# Changing a minibinder for a Streptomyces DUF4913 protein

Our target is a DUF4913 domain-containing protein from Streptomyces, possibly just one domain of it.

Target sequence: MPTMSAEHPEDPEVQEEPAPPTQPEADGTDEDDQEAESKPQFILYLDGAEYVQQLRRLTLWVHHVLLPVYGSEVTSSTPWCTRWWEHAEAVVRLHGLWLAWGDLTGPGSDALGPATWHRDHLTSVMNTLRGTDGPFAGCKPGIHRKSDPFPIGEADPFAP

Starting binder: MSAEERLLRDIRLILDDPPTIAEAFAAMRRLGMSFDEFADIADETFDAGGTPEEFVERVKRARQ

Folding the sequences together gives this model.
């Protein structure tokens, strides 16, 4: 599941080697800054190019792994927005579900991992997203409705 | 290209050609490729402006 970070050319020696040379032109920065995580950061922390990369990967997974198996009929009581990526809550919840999927069902996981993923993560996320009070509730089959922004910082968000 | 324009382009590529993307997934499963490796190939392909057909071919070549 995790994306490999782009590798930077940091050698323990001075940077180049040609012929190898040698090295430091890559300077004396902290070599431990090359943390290559085996998992991507949670998408809520990302913006710009990293966000786009993770959303693209998530879109592949949602449409070709998740929905073909777990996508049930779309009704007014179980909505699903065809433009789900336009709903920030859906993006962050589905990304979390995808990360859990990698941990619990990927190579080397415990035999109980798949059952745990279904019970603890899949059911919770899909019930939330597909609930009548969830983020997709204002969307109809094939018709995305953009929600108004939450009124952060308005003087009286409850005024008539 | 802004992040939003890149997002729309990438989503369009994935969604406008579902049969070709489904073939890439079928190749992934047939070859025993992990989703992480599959997703890495997708990143390399689409970051370079490649097409779904190029993506399928890169997936197939990864095990040659």
């Amino acid at each position: 599941m995790p994306t490999m970070s782009a590798e930077h050319p940091e050698d323990p020696e001075v940077q180049e080697e040609p012929a190898p040379p040698t090295q430091p032109e890559a300077d004396g920065t902290d070599e431990d800054d090359q943390e290559a995580e085996s998992k991507p950061q949670f998408i809520l922390y990302l913006d710009g190019a990293e966000y786009v990369q993770q959303l693209r990967r998530l879109t592949l997974w949602v449409h070709h792994v998740l929905l073909p198996v777990y996508g049930s009929e779309v009704t007014s009581s179980t909505p699903w927005c065809t433009r789900w990526w336009e709903h920030a809550e859906a993006v962050v919840r589905l990304h979390g579900l995808w990360l859990a999927w990698g941990d619990l069902t990927g190579p080397g996981s415990d035999a109980l991992g798949p059952a745990t993923w279904h019970r603890d993560h899949l059911t919770s996320v899909m019930n939330t997203l597909r609930g009548t009070d969830g983020p997709f509730a204002g969307c109809k089959p094939g018709i995305h409705r953009k929600s108004d922004p939450f009124p952060i910082g308005e003087a009286d968000p409850f005024a008539p | 290209m802004s992040a939003e324009e890149r997002l729309l382009r990438d989503i369009r590529l994935i969604l406008d050609d579902p049969p070709t993307i489904a073939e890439a997934f079928a190749a992934m499963r047939r070859l025993g490729m992990s989703f992480d490796e599959f997703a890495d190939i997708a990143d390399e392909t689409f970051d370079a402006g490649g097409t779904p057909e190029e993506f399928v071919e890169r997936v197939k070549r990864a095990r040659q």

Every structure and outcome here is a prediction, with no measured affinity behind it.

## L7->A

We begin in the binder's first helix with L7->A. The calculation favors it, and this design becomes the incumbent, our best so far.

The leucine lies against target V52 and L55. Alanine keeps V52 and gives up L55, while binder I11 picks up target T59. One reading is that a smaller side chain lets this helix settle more comfortably.

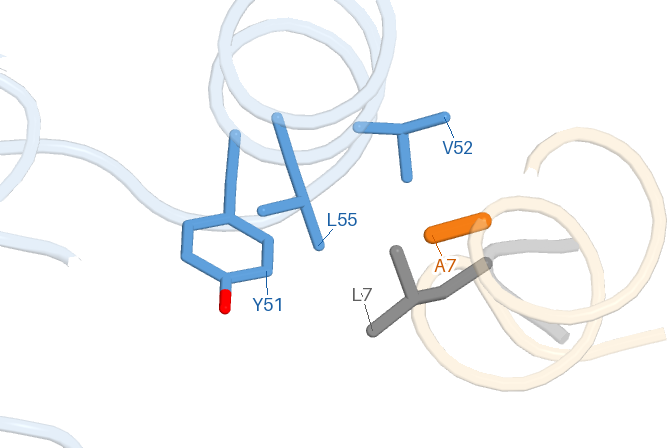
Binder L7->A beside target Y51, V52 and L55, with the old side chain gray, the new one orange and target residues blue. Throughout, dashed lines are the polar contacts of just the one model drawn; only those that persist from model to model count as bonds in the text.

## I11->V

One turn along the helix, we try I11->V. It is disfavored by the calculation, so I11 stays.

Valine meets the same target residues as isoleucine, L55, T59 and W85, and binder A7 adds target Y51. The contacts alone don't explain the loss, though valine, a carbon smaller, may fill the space less well.

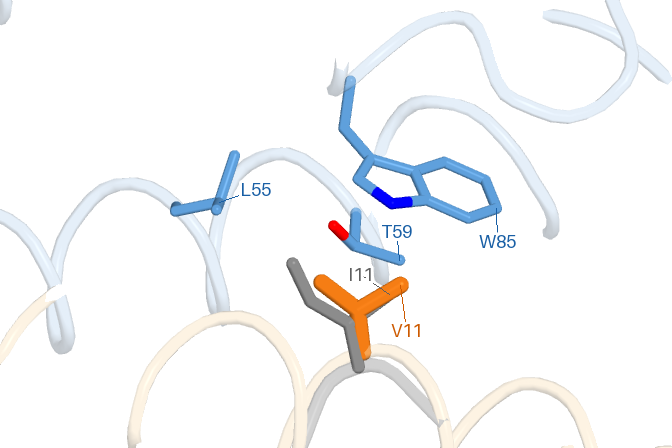
I11->V with target L55, T59 and W85, the old binder laid onto the new pose.

## D10->N

Next door, D10->N swaps an acid for a neutral amide. The calculation disfavors this design, and we keep the aspartate.

Binder D10 rests against target R56 and forms a salt bridge with it, whereas asparagine only grazes that arginine. Other contacts rearrange too, with binder I11 trading target T59 and W85 for R56. Losing the charge pair is the likely cost.

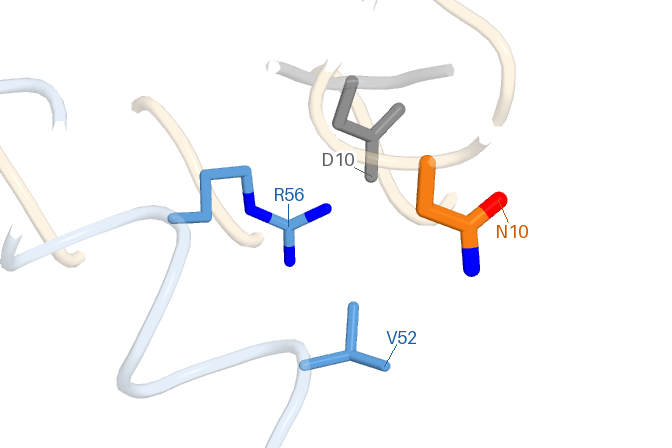
D10->N beside target V52 and R56.

## F55->Y

Over in the binder's fourth helix, F55->Y adds a hydroxyl to a ring. This is disfavored, and the incumbent stands.

Phenylalanine hardly reaches target L60, while tyrosine sits against it. That closer contact doesn't account for the result. Perhaps the polar hydroxyl is poorly accommodated in nonpolar surroundings.

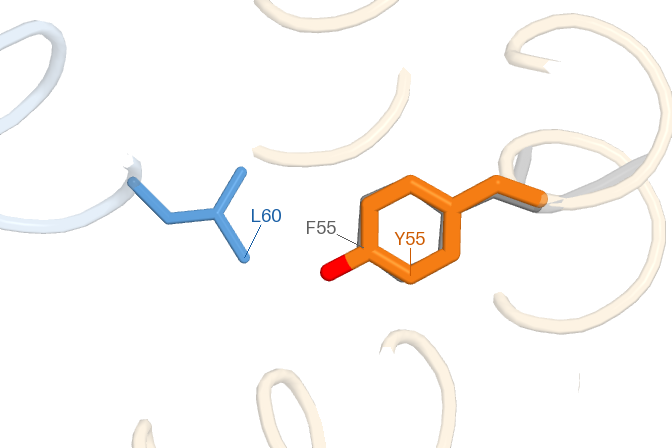
F55->Y next to target L60.

## F25->M + F35->L

Now we replace aromatic rings in the second and third helices with F25->M + F35->L. The calculation strongly disfavors the pair, and neither is kept.

At binder position 25, methionine holds on to target H64 and V65 but loses L60. At 35, leucine retains target W98 and W101 but loses W61. Broad rings probably cover these surfaces better, although we can't divide the cost between the changes.

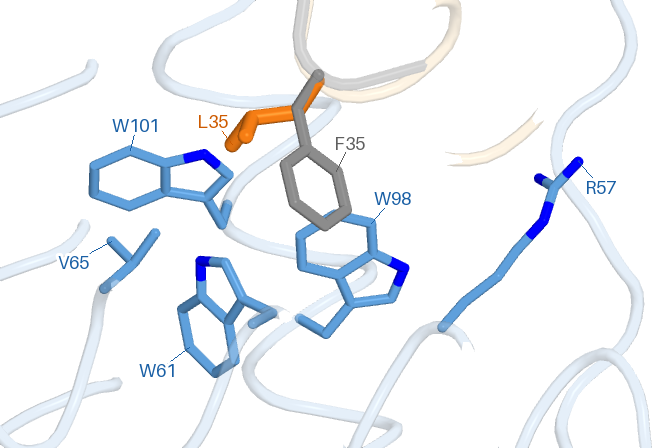
F35->L among target R57, W61, V65, W98 and W101.

## A7->S + F35->H

What about A7->S + F35->H? This design is heavily disfavored, so the incumbent carries on.

Beforehand, binder A7 touches target V52, and F35 nestles among target W61, W98 and W101. Afterward, the binder can't be placed reliably, so we have no new contacts to read. Both changes put polar groups at hydrophobic contacts, and either or both could be responsible.

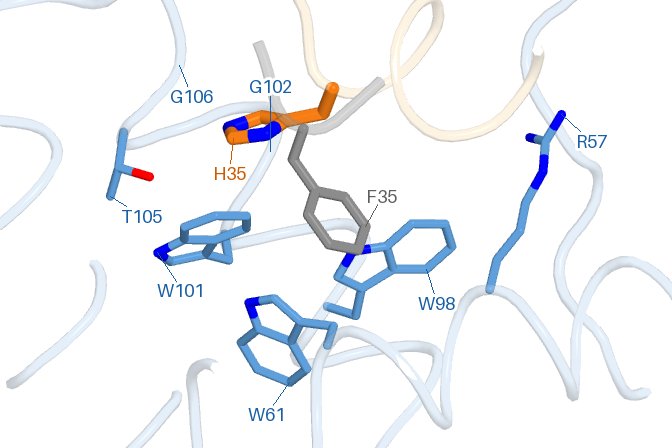
F35->H with target R57, W61, W98, W101, G102, T105 and G106.

## D10->E + F46->W

With D10->E + F46->W, we enlarge side chains in the first and third helices. The calculation disfavors the combination, and we set it aside.

Glutamate preserves the salt bridge to target R56, but now leans on target V52 instead of the arginine. Tryptophan lies against R56, as phenylalanine does. The extra bulk may fit less well, but the contacts single out no cause.

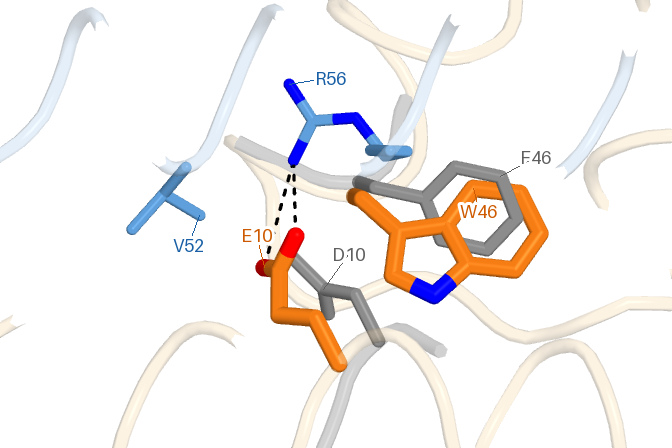
D10->E + F46->W around target V52 and R56.

## A22->L + F35->L

Next, A22->L + F35->L puts leucines into the second and third helices. It is strongly disfavored by the calculation and goes no further.

In the incumbent, A22 merely brushes target H64, while F35 meets the target's tryptophans. The new pose is too uncertain to interpret. Both designs containing F35->L fare very poorly, which casts suspicion on that change without isolating it.

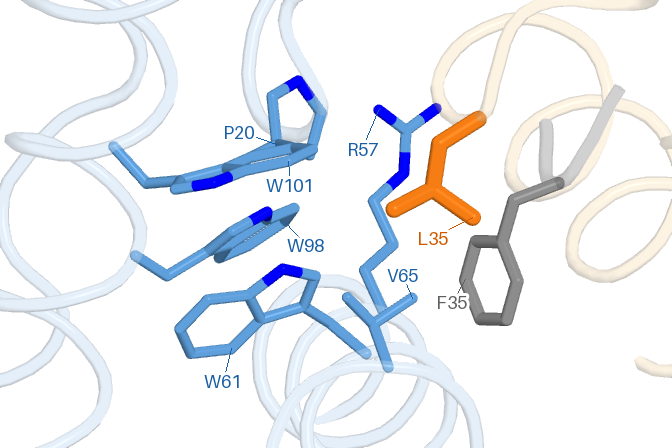
F35->L with target P20, R57, W61, V65, W98 and W101.

## A39->E + D43->N

Within the third helix, A39->E + D43->N moves a negative charge back one turn. The calculation disfavors this by a wide margin, leaving the incumbent in place.

Binder A39 touches target R57. D43 forms salt bridges with target R56 and R57 and a hydrogen bond with Q53. No trustworthy pose emerges for the new design. Asparagine cannot make those salt bridges, and a glutamate at 39 may fail to replace them or do harm of its own.

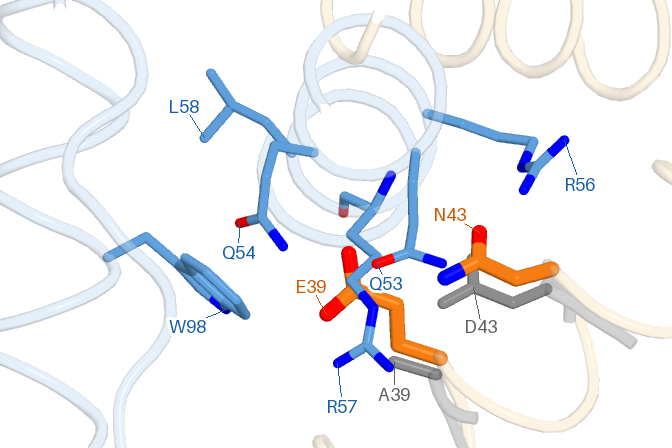
A39->E + D43->N laid onto the earlier pose, with target Q53, Q54, R56, R57, L58 and W98.

## F35->N

Here position 35 changes by itself, as F35->N. The design is disfavored, and phenylalanine remains.

The ring's contacts with target W61, W98 and W101 disappear, and asparagine finds no lasting partner on the target. With no second change involved, this is our most direct evidence that the tryptophan patch prefers a large nonpolar side chain.

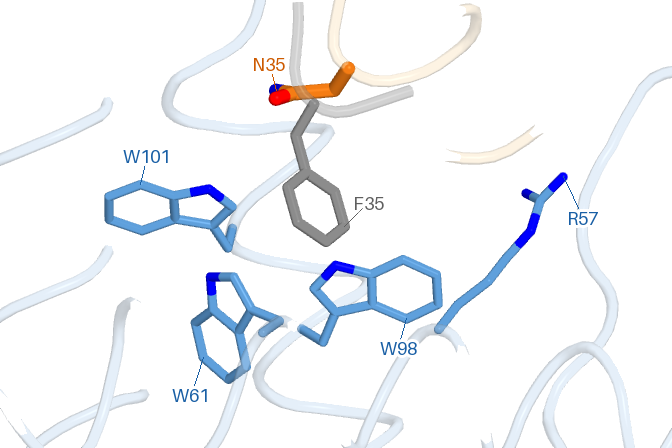
F35->N near target R57, W61, W98 and W101.

## I21->N

Early in the second helix, we try I21->N. The calculation comes down strongly against it, so we keep isoleucine.

Binder I21 covers target L60 and H64, but asparagine only skims H64. Farther away, binder F35 gains target L60 and loses W101. A hydrophobic side chain at 21 therefore seems to matter both locally and for how the binder sits.

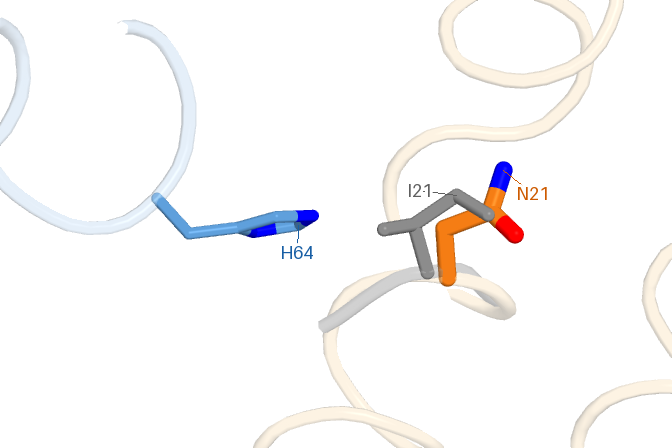
I21->N beside target H64, the old binder laid onto the new pose.

## L15->V

Back in the first helix, L15->V is favored by the calculation. It joins L7->A in the new incumbent.

Leucine and valine both contact target H63 and W85. The new feature is that binder R12 comes near target R83, a meeting of positive charges we wouldn't expect to help. Valine may simply fit better, but the contacts leave the gain unexplained.

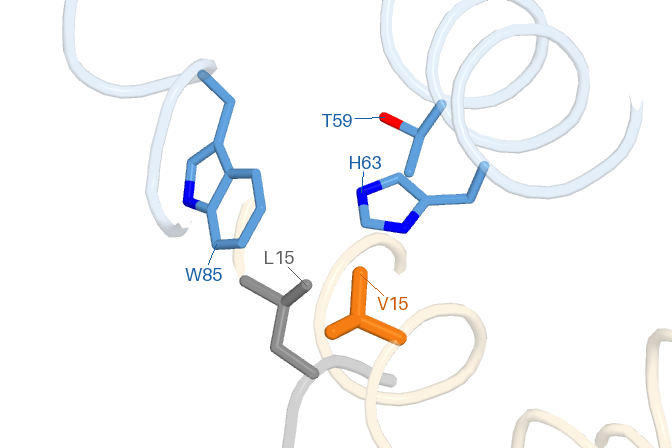
L15->V with target T59, H63 and W85.

## L31->R

Late in the second helix, L31->R introduces a positive charge. The calculation is essentially indifferent, and the change isn't carried forward.

Neither leucine nor arginine stays in contact with the target, which probably explains why such different chemistry matters so little.

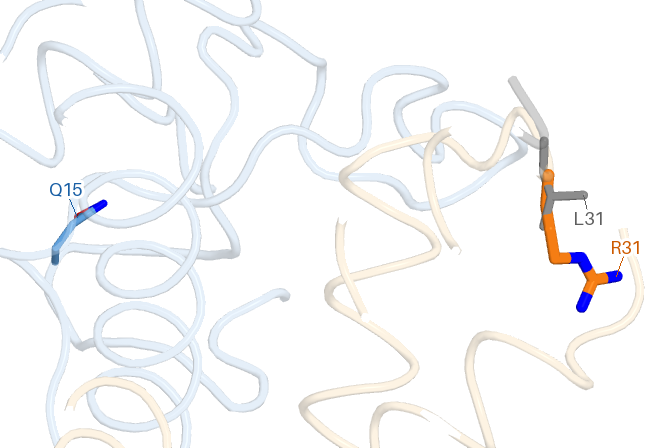
L31->R with target Q15.

## S34->T + A39->L

Now take S34->T + A39->L, one change in the loop before the third helix and one within that helix. The calculation favors this design, and the incumbent takes on both.

Like alanine, leucine at 39 contacts target R57, but it also reaches W98. Serine at 34 has no stable target partner, while threonine lightly brushes E7, H8 and E10 in a target loop. Extra hydrophobic contact with W98 is a plausible benefit, but the pose also shifts, and neither change is tested alone.

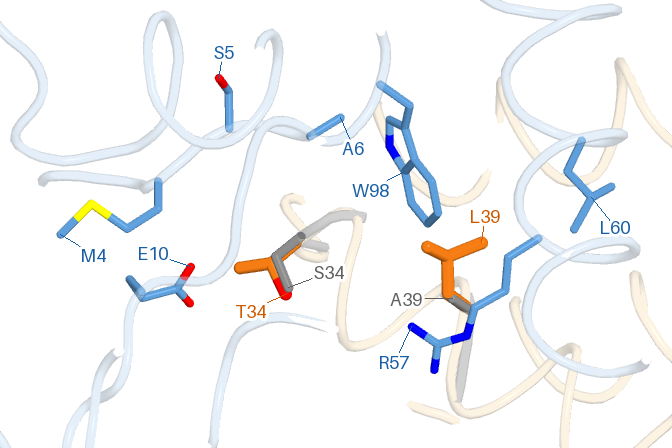
S34->T + A39->L with target M4, S5, A6, E10, R57, L60 and W98, the old binder laid onto the new pose.

## M28->R

Returning to the second helix, we find M28->R neither favored nor disfavored. The incumbent keeps its methionine.

Although the binder moves on the target, neither side chain at 28 makes a persistent contact with it. The added charge apparently has nothing to pair with.

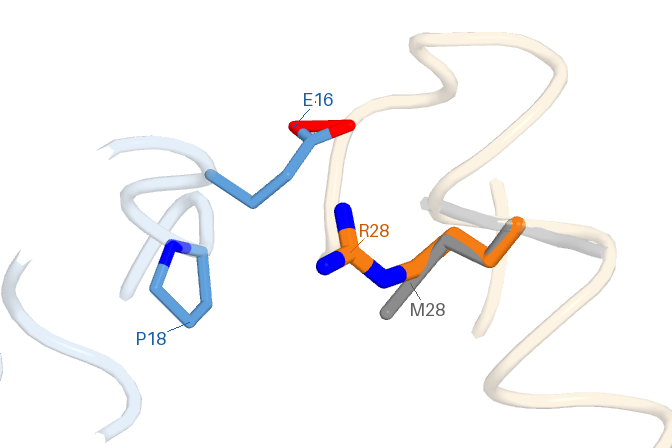
M28->R with target E16 and P18, the old binder laid onto the new pose.

## F25->S

One turn earlier, F25->S replaces a ring with a small polar group. This is sharply disfavored, and F25 stays.

Phenylalanine spans target L60 and H64. Serine still touches H64 and even hydrogen-bonds to it, but loses L60. The binder repositions: its M28 and F35 reach H64, while its A3 and D10 stop resting on target G48 and R56, respectively. The hydrogen bond seems a poor trade for the ring's nonpolar surface.

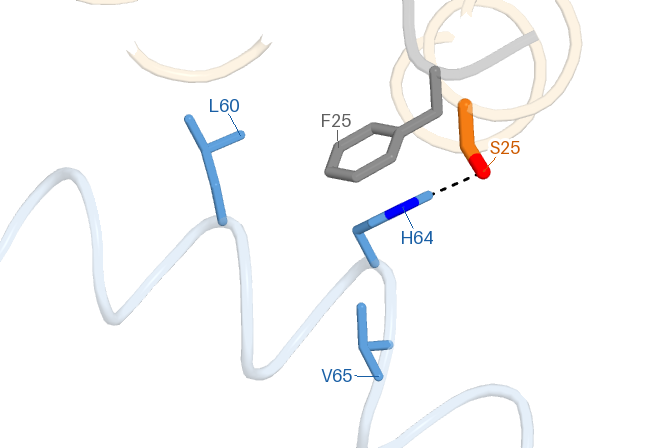
F25->S beside target L60, H64 and V65.

## D40->E

In the third helix, D40->E lengthens an acid by one carbon. It comes out about level with the incumbent, which we retain.

Aspartate forms a salt bridge with target R57, whereas glutamate scarcely meets it. As the pose adjusts, binder I11 gains target R56, binder R12 gains target W85, and binder A3 leaves target G48. Either this salt bridge contributes little or the new contacts compensate.

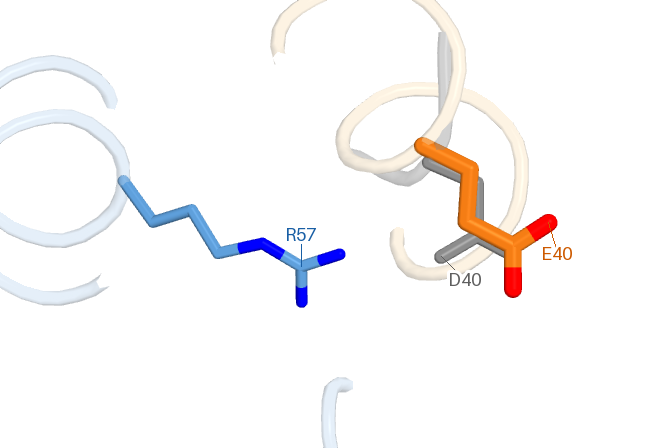
D40->E next to target R57.

## L8->E + M28->R

With L8->E + M28->R, we add charges to the first and second helices. The calculation has no real preference, so neither change is adopted.

Binder L8 makes only glancing contact with target W85. In a shifted pose, glutamate forms a salt bridge with target R83 but also approaches the negatively charged target E86, so attraction and repulsion may cancel. Binder R28 again finds no consistent partner.

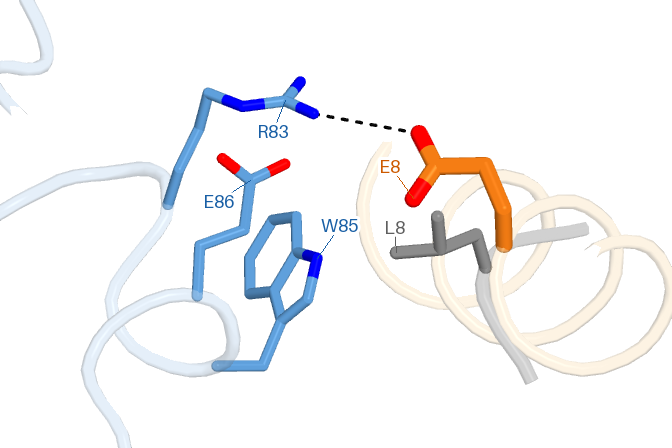
L8->E with target R83, W85 and E86, the old binder laid onto the new pose.

## What this target wants from a binder

Our best design overall is L7->A + L15->V + S34->T + A39->L. The calculation strongly favors it over the start and predicts its interface with confidence.

Final binder: MSAEERALRDIRLIVDDPPTIAEAFAAMRRLGMTFDEFLDIADETFDAGGTPEEFVERVKRARQ

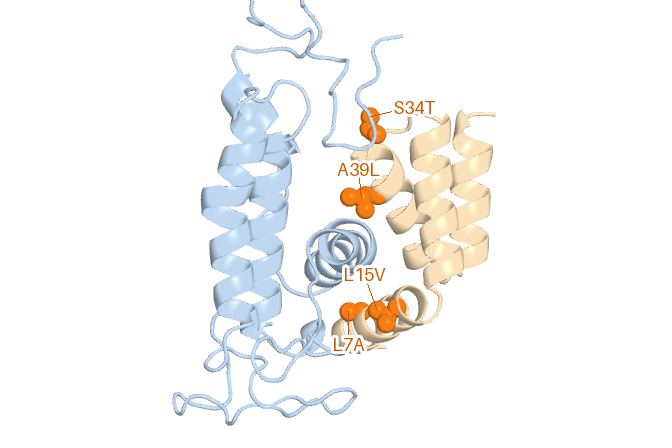
The whole final complex, with the target pale blue, the binder pale orange and side chains that differ from the start as orange spheres.

So what do we take away? The predictions favor a hydrophobic center: binder I21 and F25 against target L60 and H64, and binder F35 against target W61, W98 and W101. Phenylalanine is preferred at 25 and 35 in every comparison we have. Leucine at 39 extends this surface and is favored together with threonine at 34.

Along the first helix, the predictions favor carefully sized nonpolar side chains: alanine at 7 facing target V52, isoleucine at 11 facing target L55, T59 and W85, and valine at 15 facing target H63 and W85.

Around target R56 and R57, they favor acids, with aspartate at binder position 10 and probably at 43. Binder D40 tolerates glutamate, and D47 pairs with R56 but is untested.

Finally, the predictions argue against putting small polar residues at binder positions 21, 25 or 35, shortening I11 or neutralizing D10. The charges tried at 8, 28 and 31 bring no computed gain.